# Editing a nanobody against a DUF465 domain-containing protein

The nanobody covers a mostly helical surface on its target, a DUF465 domain-containing protein. One helix offers acidic side chains, small alanines, a phenylalanine and a methionine. A short loop leads from it to another helical stretch bearing basic residues.

Target sequence: MSDQEQTEIRLEFAKLKQEHADFDAAINAMIATACDPLQIQRMKKKKLILKDKLSKLEDRIIPDIIA

Starting nanobody: EVQLVESGGGLVQPGGSLRLSCAASGGDSSLSNSGWFRQAPGKEREFVAAILSGIDMTAYADSVKGRFTISADNSKNTAYLQMNSLKPEDTAVYYCAKANGGRYADWGQGTLVTVSS

Structure prediction before any mutation:
């Protein structure tokens, strides 16, 4: 796997990790307002799908462990 | 740090429309994950709408669903709230917020919307 390919994977992982965390902002605001449960459930489902994608990307990252 | 500035508020008659804008500048200016909140006099701030444009999702409070539309133009670092069929109960200060760290952490100063005859 090329250095450029590793850079692209790391950038995508960081972007998606932020998006995954940001689901919580919207979900929590919707719960606090007692929004339509179907909207909340659809968001939770999308969050789970994104979590699975993050796990697969994380498995492709070569750790930067050399000092 | 990011700065958020709302605009487009004003006085409008019931049944009217307004379009609010939220411009982001500085720091991380992306509004791809952002939301609109409002606070009426004597009430707590409440959620109005959210957008997660990276996954093409929007969400709305039940009180505004079908009347309000959230959107974002990430090339301009700007989010919008189109408000149609306005009612007196929509009168509030409207705030734009940016998601960060799993919460709406960055907030604008707000823009006043008054719906009255």
């Amino acid at each position: 796997m090329s250095d450029q390919e590793q850079t692209e994977i790391r950038l995508e992982f960081a972007k998606l990790k932020q998006e995954h965390a940001d689901f919580d902002a919207a979900i929590n605001a919707m719960i606090a307002t007692a929004c339509d449960p179907l909207q909340i459930q659809r968001m939770k489902k999308k969050k789970l799908i994104l979590k699975d994608k993050l796990s697969k990307l994380e498995d492709r990252i070569i750790p930067d462990i050399i000092a | 740090e990011v700065q958020l500035v709302e605009s487009g508020g004003g006085l409008v008659q019931p049944g009217g429309s307004l379009r609010l804008s939220c411009a982001a500048s500085g720091g991380d200016s992306s509004l791809s994950n952002s939301g609109w909140f409002r606070q009426a006099p004597g009430k707590e701030r409440e959620f109005v709408a959210a957008i997660l444009s990276g996954i093409d999702m929007t969400a709305y409070a039940d009180s505004v669903k079908g009347r309000f539309t959230i959107s974002a133009d990430n090339s301009k670092n700007t989010a919008y709230l189109q408000m149609n069929s306005l009612k007196p109960e929509d009168t509030a200060v409207y705030y734009c917020a940016k998601a960060n760290g799993g919460r709406y952490a960055d907030w604008g100063q707000g823009t006043l919307v008054t719906v009255s005859s």

Residues are numbered sequentially along each chain, not by an antibody scheme. All structures and binding outcomes here come from computation rather than measurement.

The nanobody's CDR1 and CDR3 loops meet the target around Asp22, Ala25 and Ala26, CDR2 lies against Phe23, Met43 and Lys46, and the framework covers Ala29, Met30 and Cys35. Each candidate edits the current lead, initially the starting nanobody, and its edits are carried forward only if it becomes the new lead.

## The loops around target Asp22 and Phe23

The first candidate changes alanine 99 to glycine and tyrosine 104 to arginine, both in CDR3. Ala99 rests against target Asp22, and Tyr104 covers target Ala25 and Ala26. The pair is expected to hurt greatly, and no reliable binding arrangement emerges. Both edits remove surface that fits against the helix, a plausible cause, though their effects cannot be separated.

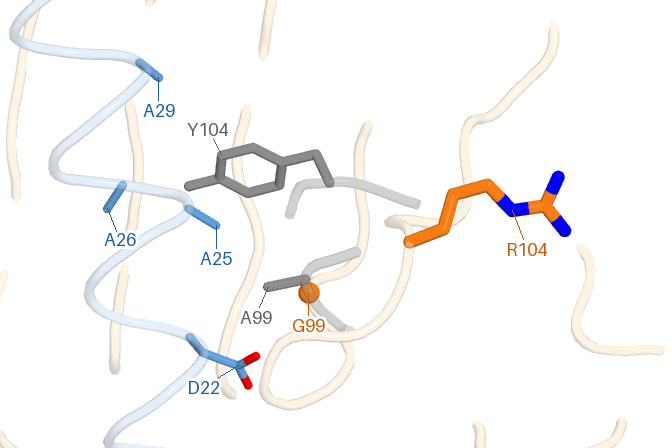
Tyrosine 104 to arginine and alanine 99 to glycine, overlaid on the earlier pose near target Asp22, Ala25, Ala26 and Ala29, with old side chains gray, new ones orange and target residues blue. In every panel, a dashed line is a polar contact in that particular model; the text counts only contacts that most of the models share.

Next come serine 53 to tryptophan in CDR2 and glycine 102 to arginine in CDR3. Ser53 has no lasting contact, while Gly102 forms a backbone hydrogen bond with target Ala25. These edits are expected to help, and the candidate becomes the current lead. Trp53 lies against target Glu19, Phe23 and Leu50 and hydrogen-bonds to Glu19, while Arg102 forms a salt bridge with target Asp24. Added burial and complementary charge could both contribute.

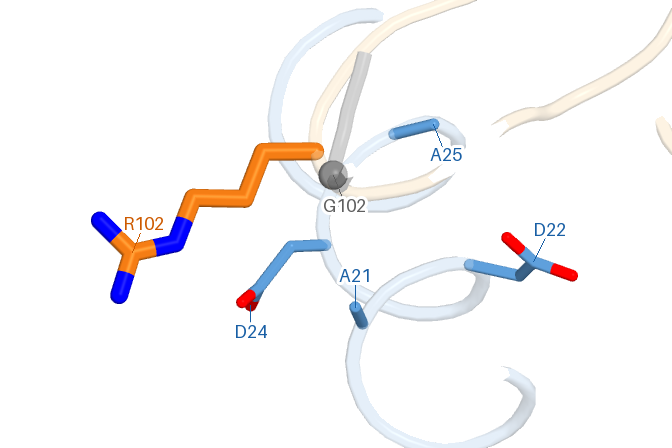
Glycine 102 to arginine, with target Ala21, Asp22, Asp24 and Ala25.

In CDR2, methionine 57 to proline is paired with threonine 58 to arginine. Met57 contacts target Met43 and Lys46, and Thr58 only grazes target Gln39. The combination is expected to help and takes over as the current lead. Pro57 keeps the methionine's partners and adds Phe23, while Arg58 still just brushes Gln39. Elsewhere, binder Asn100 and Arg102 gain hydrogen bonds to target Gln18 and Asn28, and binder Asp62 eases away from Cys35. Proline may steady the loop, but neither edit is tested alone.

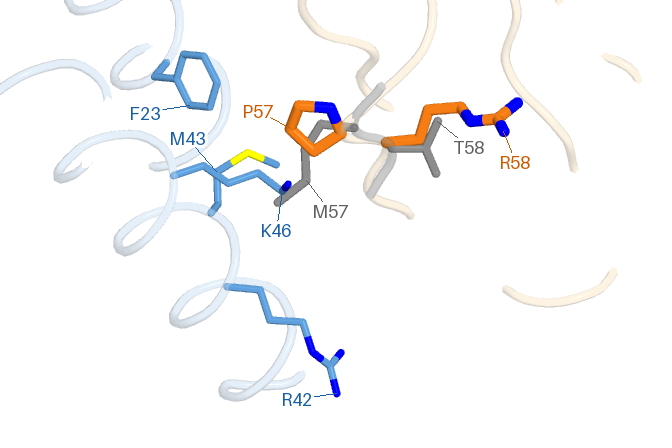
Methionine 57 to proline and threonine 58 to arginine, with target Phe23, Arg42, Met43 and Lys46.

Another candidate changes serine 30 to asparagine, at a CDR1 position with no steady hold on the target. This is expected to help, and it becomes the current lead. Asn30 makes no steady contact either, so any effect is presumably indirect. Binder Phe47 gains a backbone hydrogen bond to target Thr33, binder Leu52 trades Met43 for Ala26, and binder Trp53 leaves Leu50 and moves its hydrogen bond from Glu19 to Asp22.

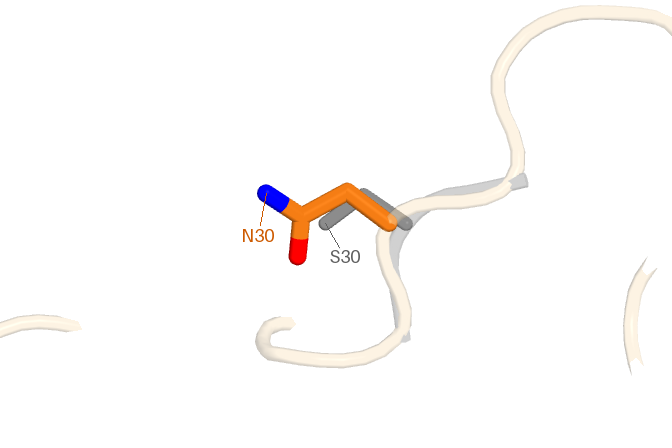
Serine 30 to asparagine, with no target residue close enough to draw.

## CDR2 and its neighboring loops

In the current lead, binder Leu52 nestles against target Asp22, Phe23 and Ala26, and binder Arg58 has a backbone hydrogen bond to target Arg42. Changing leucine 52 to methionine and arginine 58 to isoleucine is expected to hurt badly. Met52 misses Ala26. Ile58 keeps the bond to Arg42, but binder Ile55 and Asp56 lose their backbone bonds to Lys46 and Arg42, and Trp53 loses its bond to Asp22. New contacts from binder Phe47 and Pro57 apparently cannot compensate.

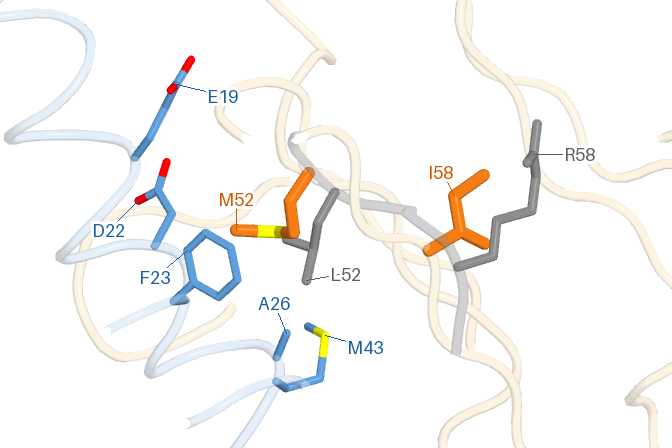
Leucine 52 to methionine and arginine 58 to isoleucine, with target Glu19, Asp22, Phe23, Ala26 and Met43.

Binder Gly101, in CDR3, makes only glancing contact with target Gln18. The edit glycine 101 to leucine is expected to hurt a great deal. Leu101 gains a backbone hydrogen bond to target Asp22, and CDR2 adds some nonpolar contact, but the hydrogen bonds from binder Trp53, Ile55 and Asp56 disappear. A side chain here may shift how the whole nanobody sits.

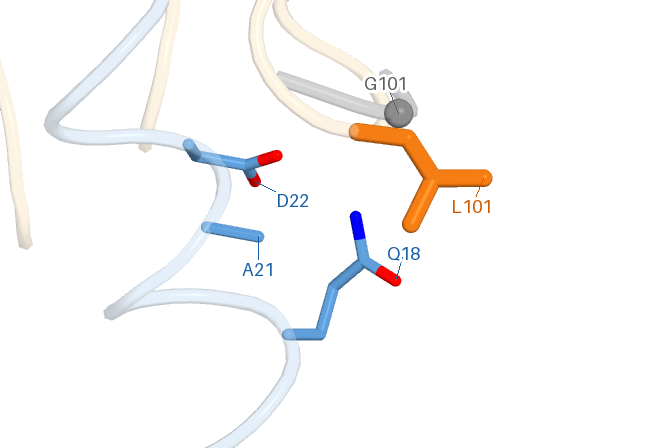
Glycine 101 to leucine, with target Gln18, Ala21 and Asp22.

The next pair is asparagine 33 to tyrosine and leucine 52 to phenylalanine. Asn33, in CDR1, touches and hydrogen-bonds to target Asp22, which Leu52 also contacts. The edits are expected to hurt severely, leaving the nanobody without a dependable placement. Aromatic rings may crowd a space suited to smaller side chains.

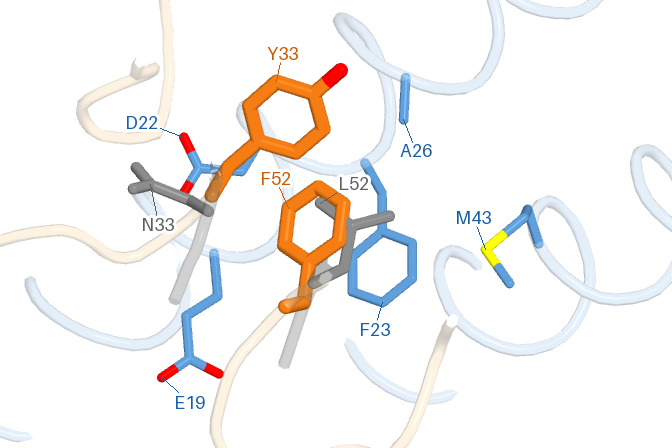
Leucine 52 to phenylalanine and asparagine 33 to tyrosine, overlaid on the earlier pose with target Glu19, Asp22, Phe23, Ala26 and Met43.

Back in CDR3, asparagine 100 to glutamine accompanies glycine 101 to asparagine. Both original residues skim target Gln18, and Asn100 also skims Asp22. The candidate is expected to hurt binding heavily. The new residues only brush Asp22, and although binder Phe47 and Leu52 gain contacts, Ile55 and Asp56 again lose their backbone bonds. The resemblance to Leu101 suggests that glycine's small size or flexibility matters, though Gln100 may contribute.

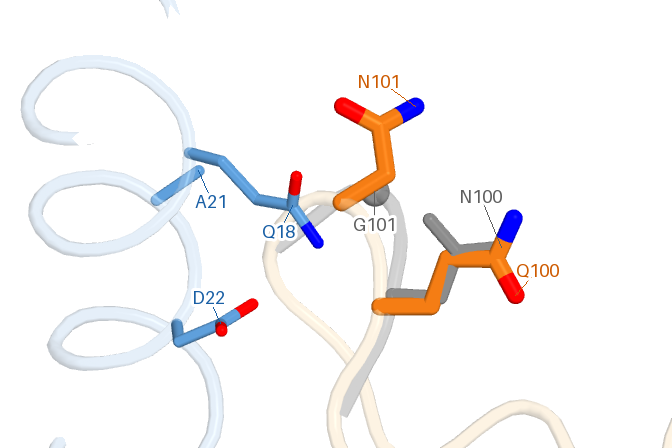
Asparagine 100 to glutamine and glycine 101 to asparagine, with target Gln18, Ala21 and Asp22.

Leucine 52 to tryptophan is combined with tyrosine 104 to serine. Leu52 lies on target Asp22, Phe23 and Ala26, and Tyr104 now spans target Ala25, Ala26 and Ala29. A large penalty is predicted: the pair is expected to hurt, and the complex cannot be modelled with confidence. Tryptophan may overfill one site while serine leaves the other bare.

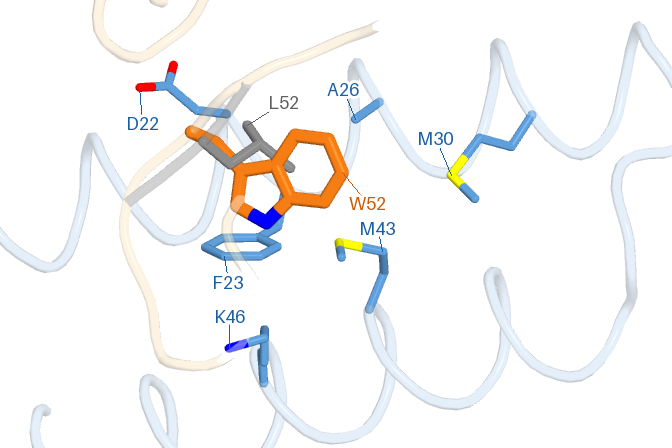
Leucine 52 to tryptophan, overlaid on the earlier pose with target Asp22, Phe23, Ala26, Met30, Met43 and Lys46.

## Contacts with target Arg42 and the alanine patch

Asparagine 33 to lysine and arginine 58 to aspartate alter the residues that hydrogen-bond to target Asp22 and, through the backbone, Arg42. Together they are expected to hurt greatly, with no trustworthy arrangement found. Each new charge is opposite to that of the old residue's partner, so charge matching alone seems a poor guide when fit and backbone geometry are at stake.

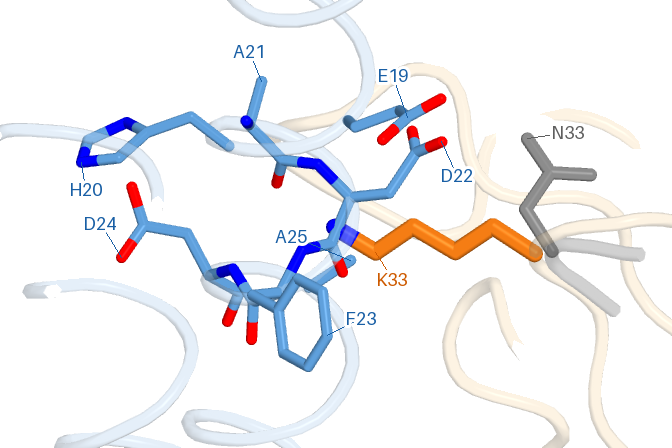
Asparagine 33 to lysine, overlaid on the earlier pose with target residues Glu19 through Ala25.

The single edit arginine 58 to proline also addresses the backbone link to target Arg42. It is expected to hurt severely, and the nanobody finds no settled position. Proline lacks a backbone amide hydrogen and restricts the chain, either of which could upset this stretch of CDR2.

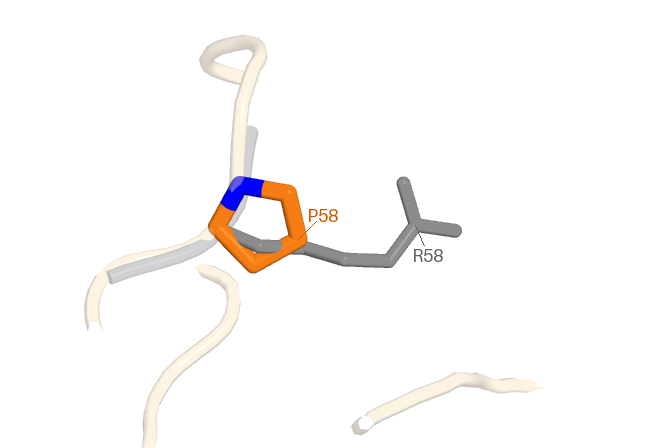
Arginine 58 to proline, overlaid on the earlier pose, with no target residue close enough to draw.

Binder Arg103, in CDR3, lies at the fringe of target Ala25. Changing arginine 103 to asparagine is expected to hurt, though less than the preceding edit. Asn103 remains just as peripheral. Binder Trp53 slips from Phe23 toward Asp22 and Arg102 leaves Ala21, while Ala59 and Gly101 gain contacts. Losing positive charge near an acidic helix may matter, but the local contacts offer no clear explanation.

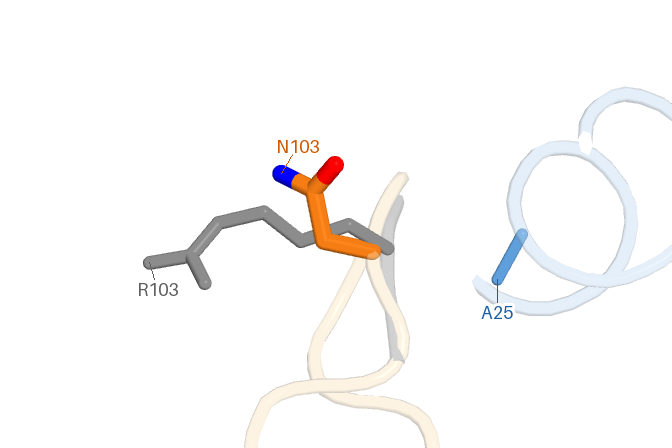
Arginine 103 to asparagine, with target Ala25.

Arginine 58 to isoleucine now appears alone, at the position whose backbone binds target Arg42. It is expected to hurt badly. Ile58 has no steady contact, the backbone bonds from binder Ile55 and Asp56 vanish, and Trp53 leaves Phe23. Arginine may therefore support the loop's shape. This edit could also account for the earlier result with Met52, leaving methionine's own effect unknown.

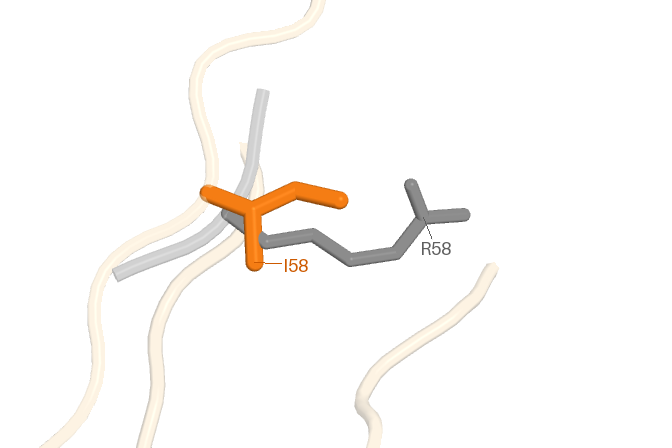
Arginine 58 to isoleucine, with no target residue close enough to draw.

At the end of CDR2, binder Ala59 sits against target Met30. Alanine 59 to tryptophan is expected to hurt. The ring reaches target Gln39, Arg42, Met43 and Lys46 instead, but binder Asp56 and Arg58 lose their backbone bonds to Arg42, and Arg102 leaves Ala21. The extra bulk probably displaces CDR2, so broader contact comes at the cost of fit.

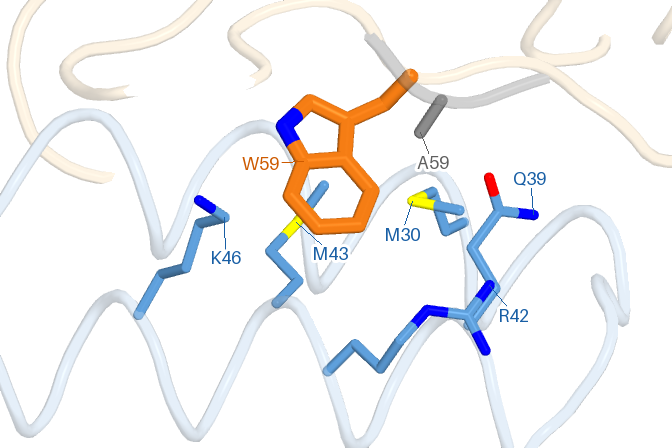
Alanine 59 to tryptophan, with target Met30, Gln39, Arg42, Met43 and Lys46.

Tyrosine 104 to leucine replaces the ring covering target Ala25, Ala26 and Ala29. This edit alone is expected to hurt greatly, and no convincing complex results. Alanines leave a shallow surface that a broad, flat ring probably covers better than leucine, or than the arginine and serine in earlier pairs.

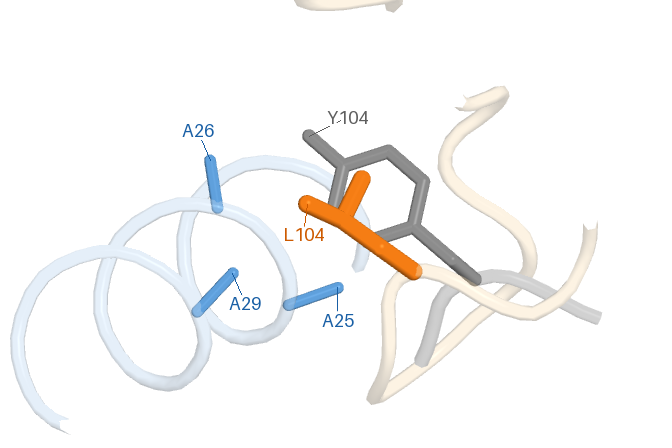
Tyrosine 104 to leucine, overlaid on the earlier pose with target Ala25, Ala26 and Ala29.

## The binder residues surrounding target Asp22

Asparagine 33 to tyrosine returns, this time with leucine 52 to histidine. Both original residues contact target Asp22, and Leu52 also meets Phe23 and Ala26. The pair is expected to hurt severely, and the placement becomes uncertain. Tyrosine is common to this candidate and the one with Phe52, which makes it a suspect, but a ring at position 52 could also fit poorly.

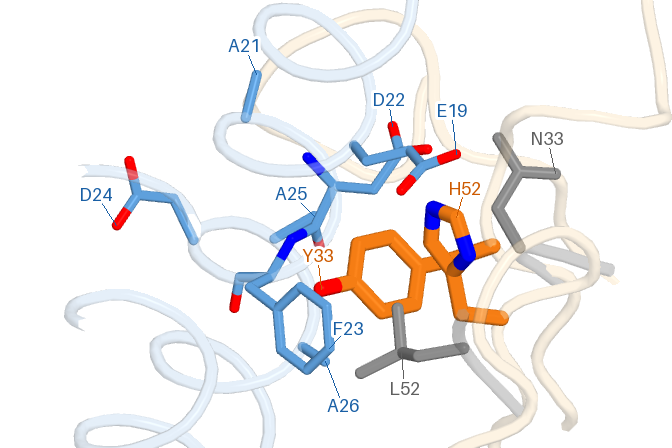
Asparagine 33 to tyrosine and leucine 52 to histidine, overlaid on the earlier pose with target Glu19 and Ala21 through Ala26.

Arginine 58 to valine and alanine 99 to asparagine affect the backbone bond to target Arg42 and the close contact with target Asp22, respectively. They are expected to hurt a great deal, yielding no reliable binding geometry. Valine may disturb CDR2 as isoleucine seems to, and asparagine may be too large for alanine's place.

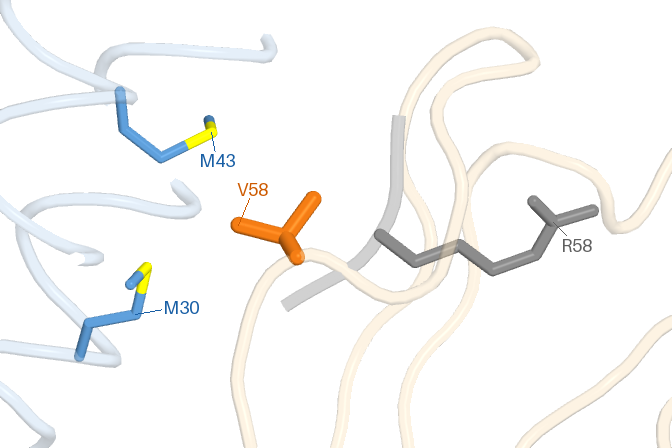
Arginine 58 to valine, with target Met30 and Met43.

Asparagine 33 to phenylalanine is paired with aspartate 56 to glycine. Asn33 hydrogen-bonds to target Asp22, and the backbone of Asp56 to target Arg42. The edits are expected to hurt heavily, and no pose can be trusted. Phenylalanine's side chain cannot supply asparagine's hydrogen bond, while glycine may loosen CDR2.

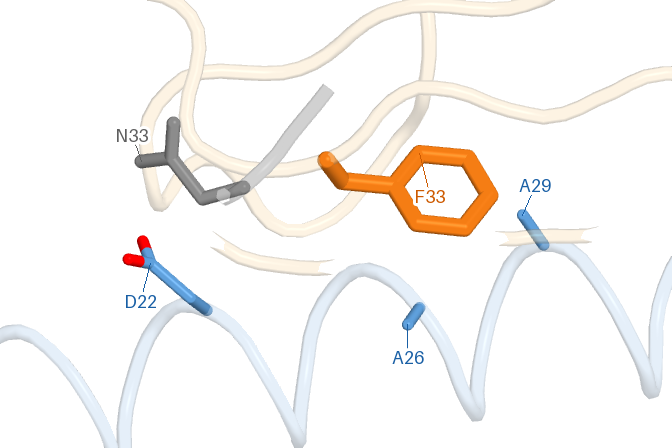
Asparagine 33 to phenylalanine, overlaid on the earlier pose with target Asp22, Ala26 and Ala29.

## What the target wants from a binder

The best design overall carries serine 30 to asparagine, serine 53 to tryptophan, methionine 57 to proline, threonine 58 to arginine and glycine 102 to arginine. It has a confidently modelled interface and is predicted to bind far better than the starting nanobody.

Final nanobody: EVQLVESGGGLVQPGGSLRLSCAASGGDSNLSNSGWFRQAPGKEREFVAAILWGIDPRAYADSVKGRFTISADNSKNTAYLQMNSLKPEDTAVYYCAKANGRRYADWGQGTLVTVSS

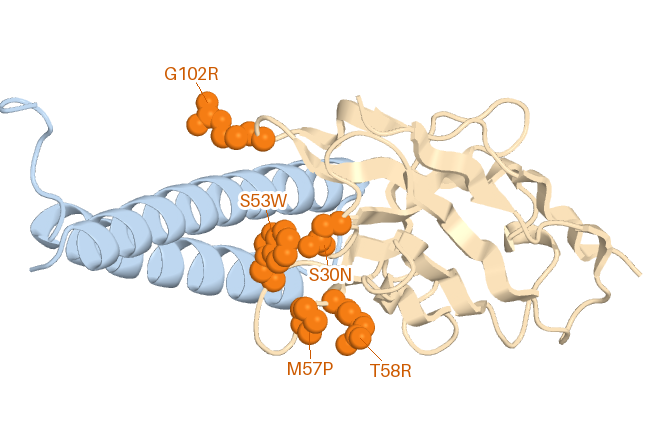
The final complex, with the target pale blue, the binder pale orange and side chains that differ from the start as orange spheres.

On the acidic helix, the predictions favor surrounding target Asp22 with compact binder residues, Asn33, Leu52 and Ala99, although these are only ever edited in pairs. They also favor Trp53 against target Glu19 and Phe23 with a hydrogen bond to Asp22, and Arg102 beside target Ala21 and Asp24. The alanine patch suits the flat ring of binder Tyr104, while framework Phe37 and Phe47 cover the adjoining surface around target Ala29 and Met30, and Tyr60 and Asp62 hydrogen-bond to target Gln39 and Asp36.

On the basic helix, the predictions favor backbone hydrogen bonds from binder Ile55, Asp56 and Arg58 to target Lys46 and Arg42, with arginine retained at position 58 and a small side chain at 59. They argue against proline or isoleucine at 58, added bulk at 59 or 101, and giving up Arg103 or Tyr104. Above all, they disfavor new contacts gained at the expense of CDR2's backbone hydrogen bonds.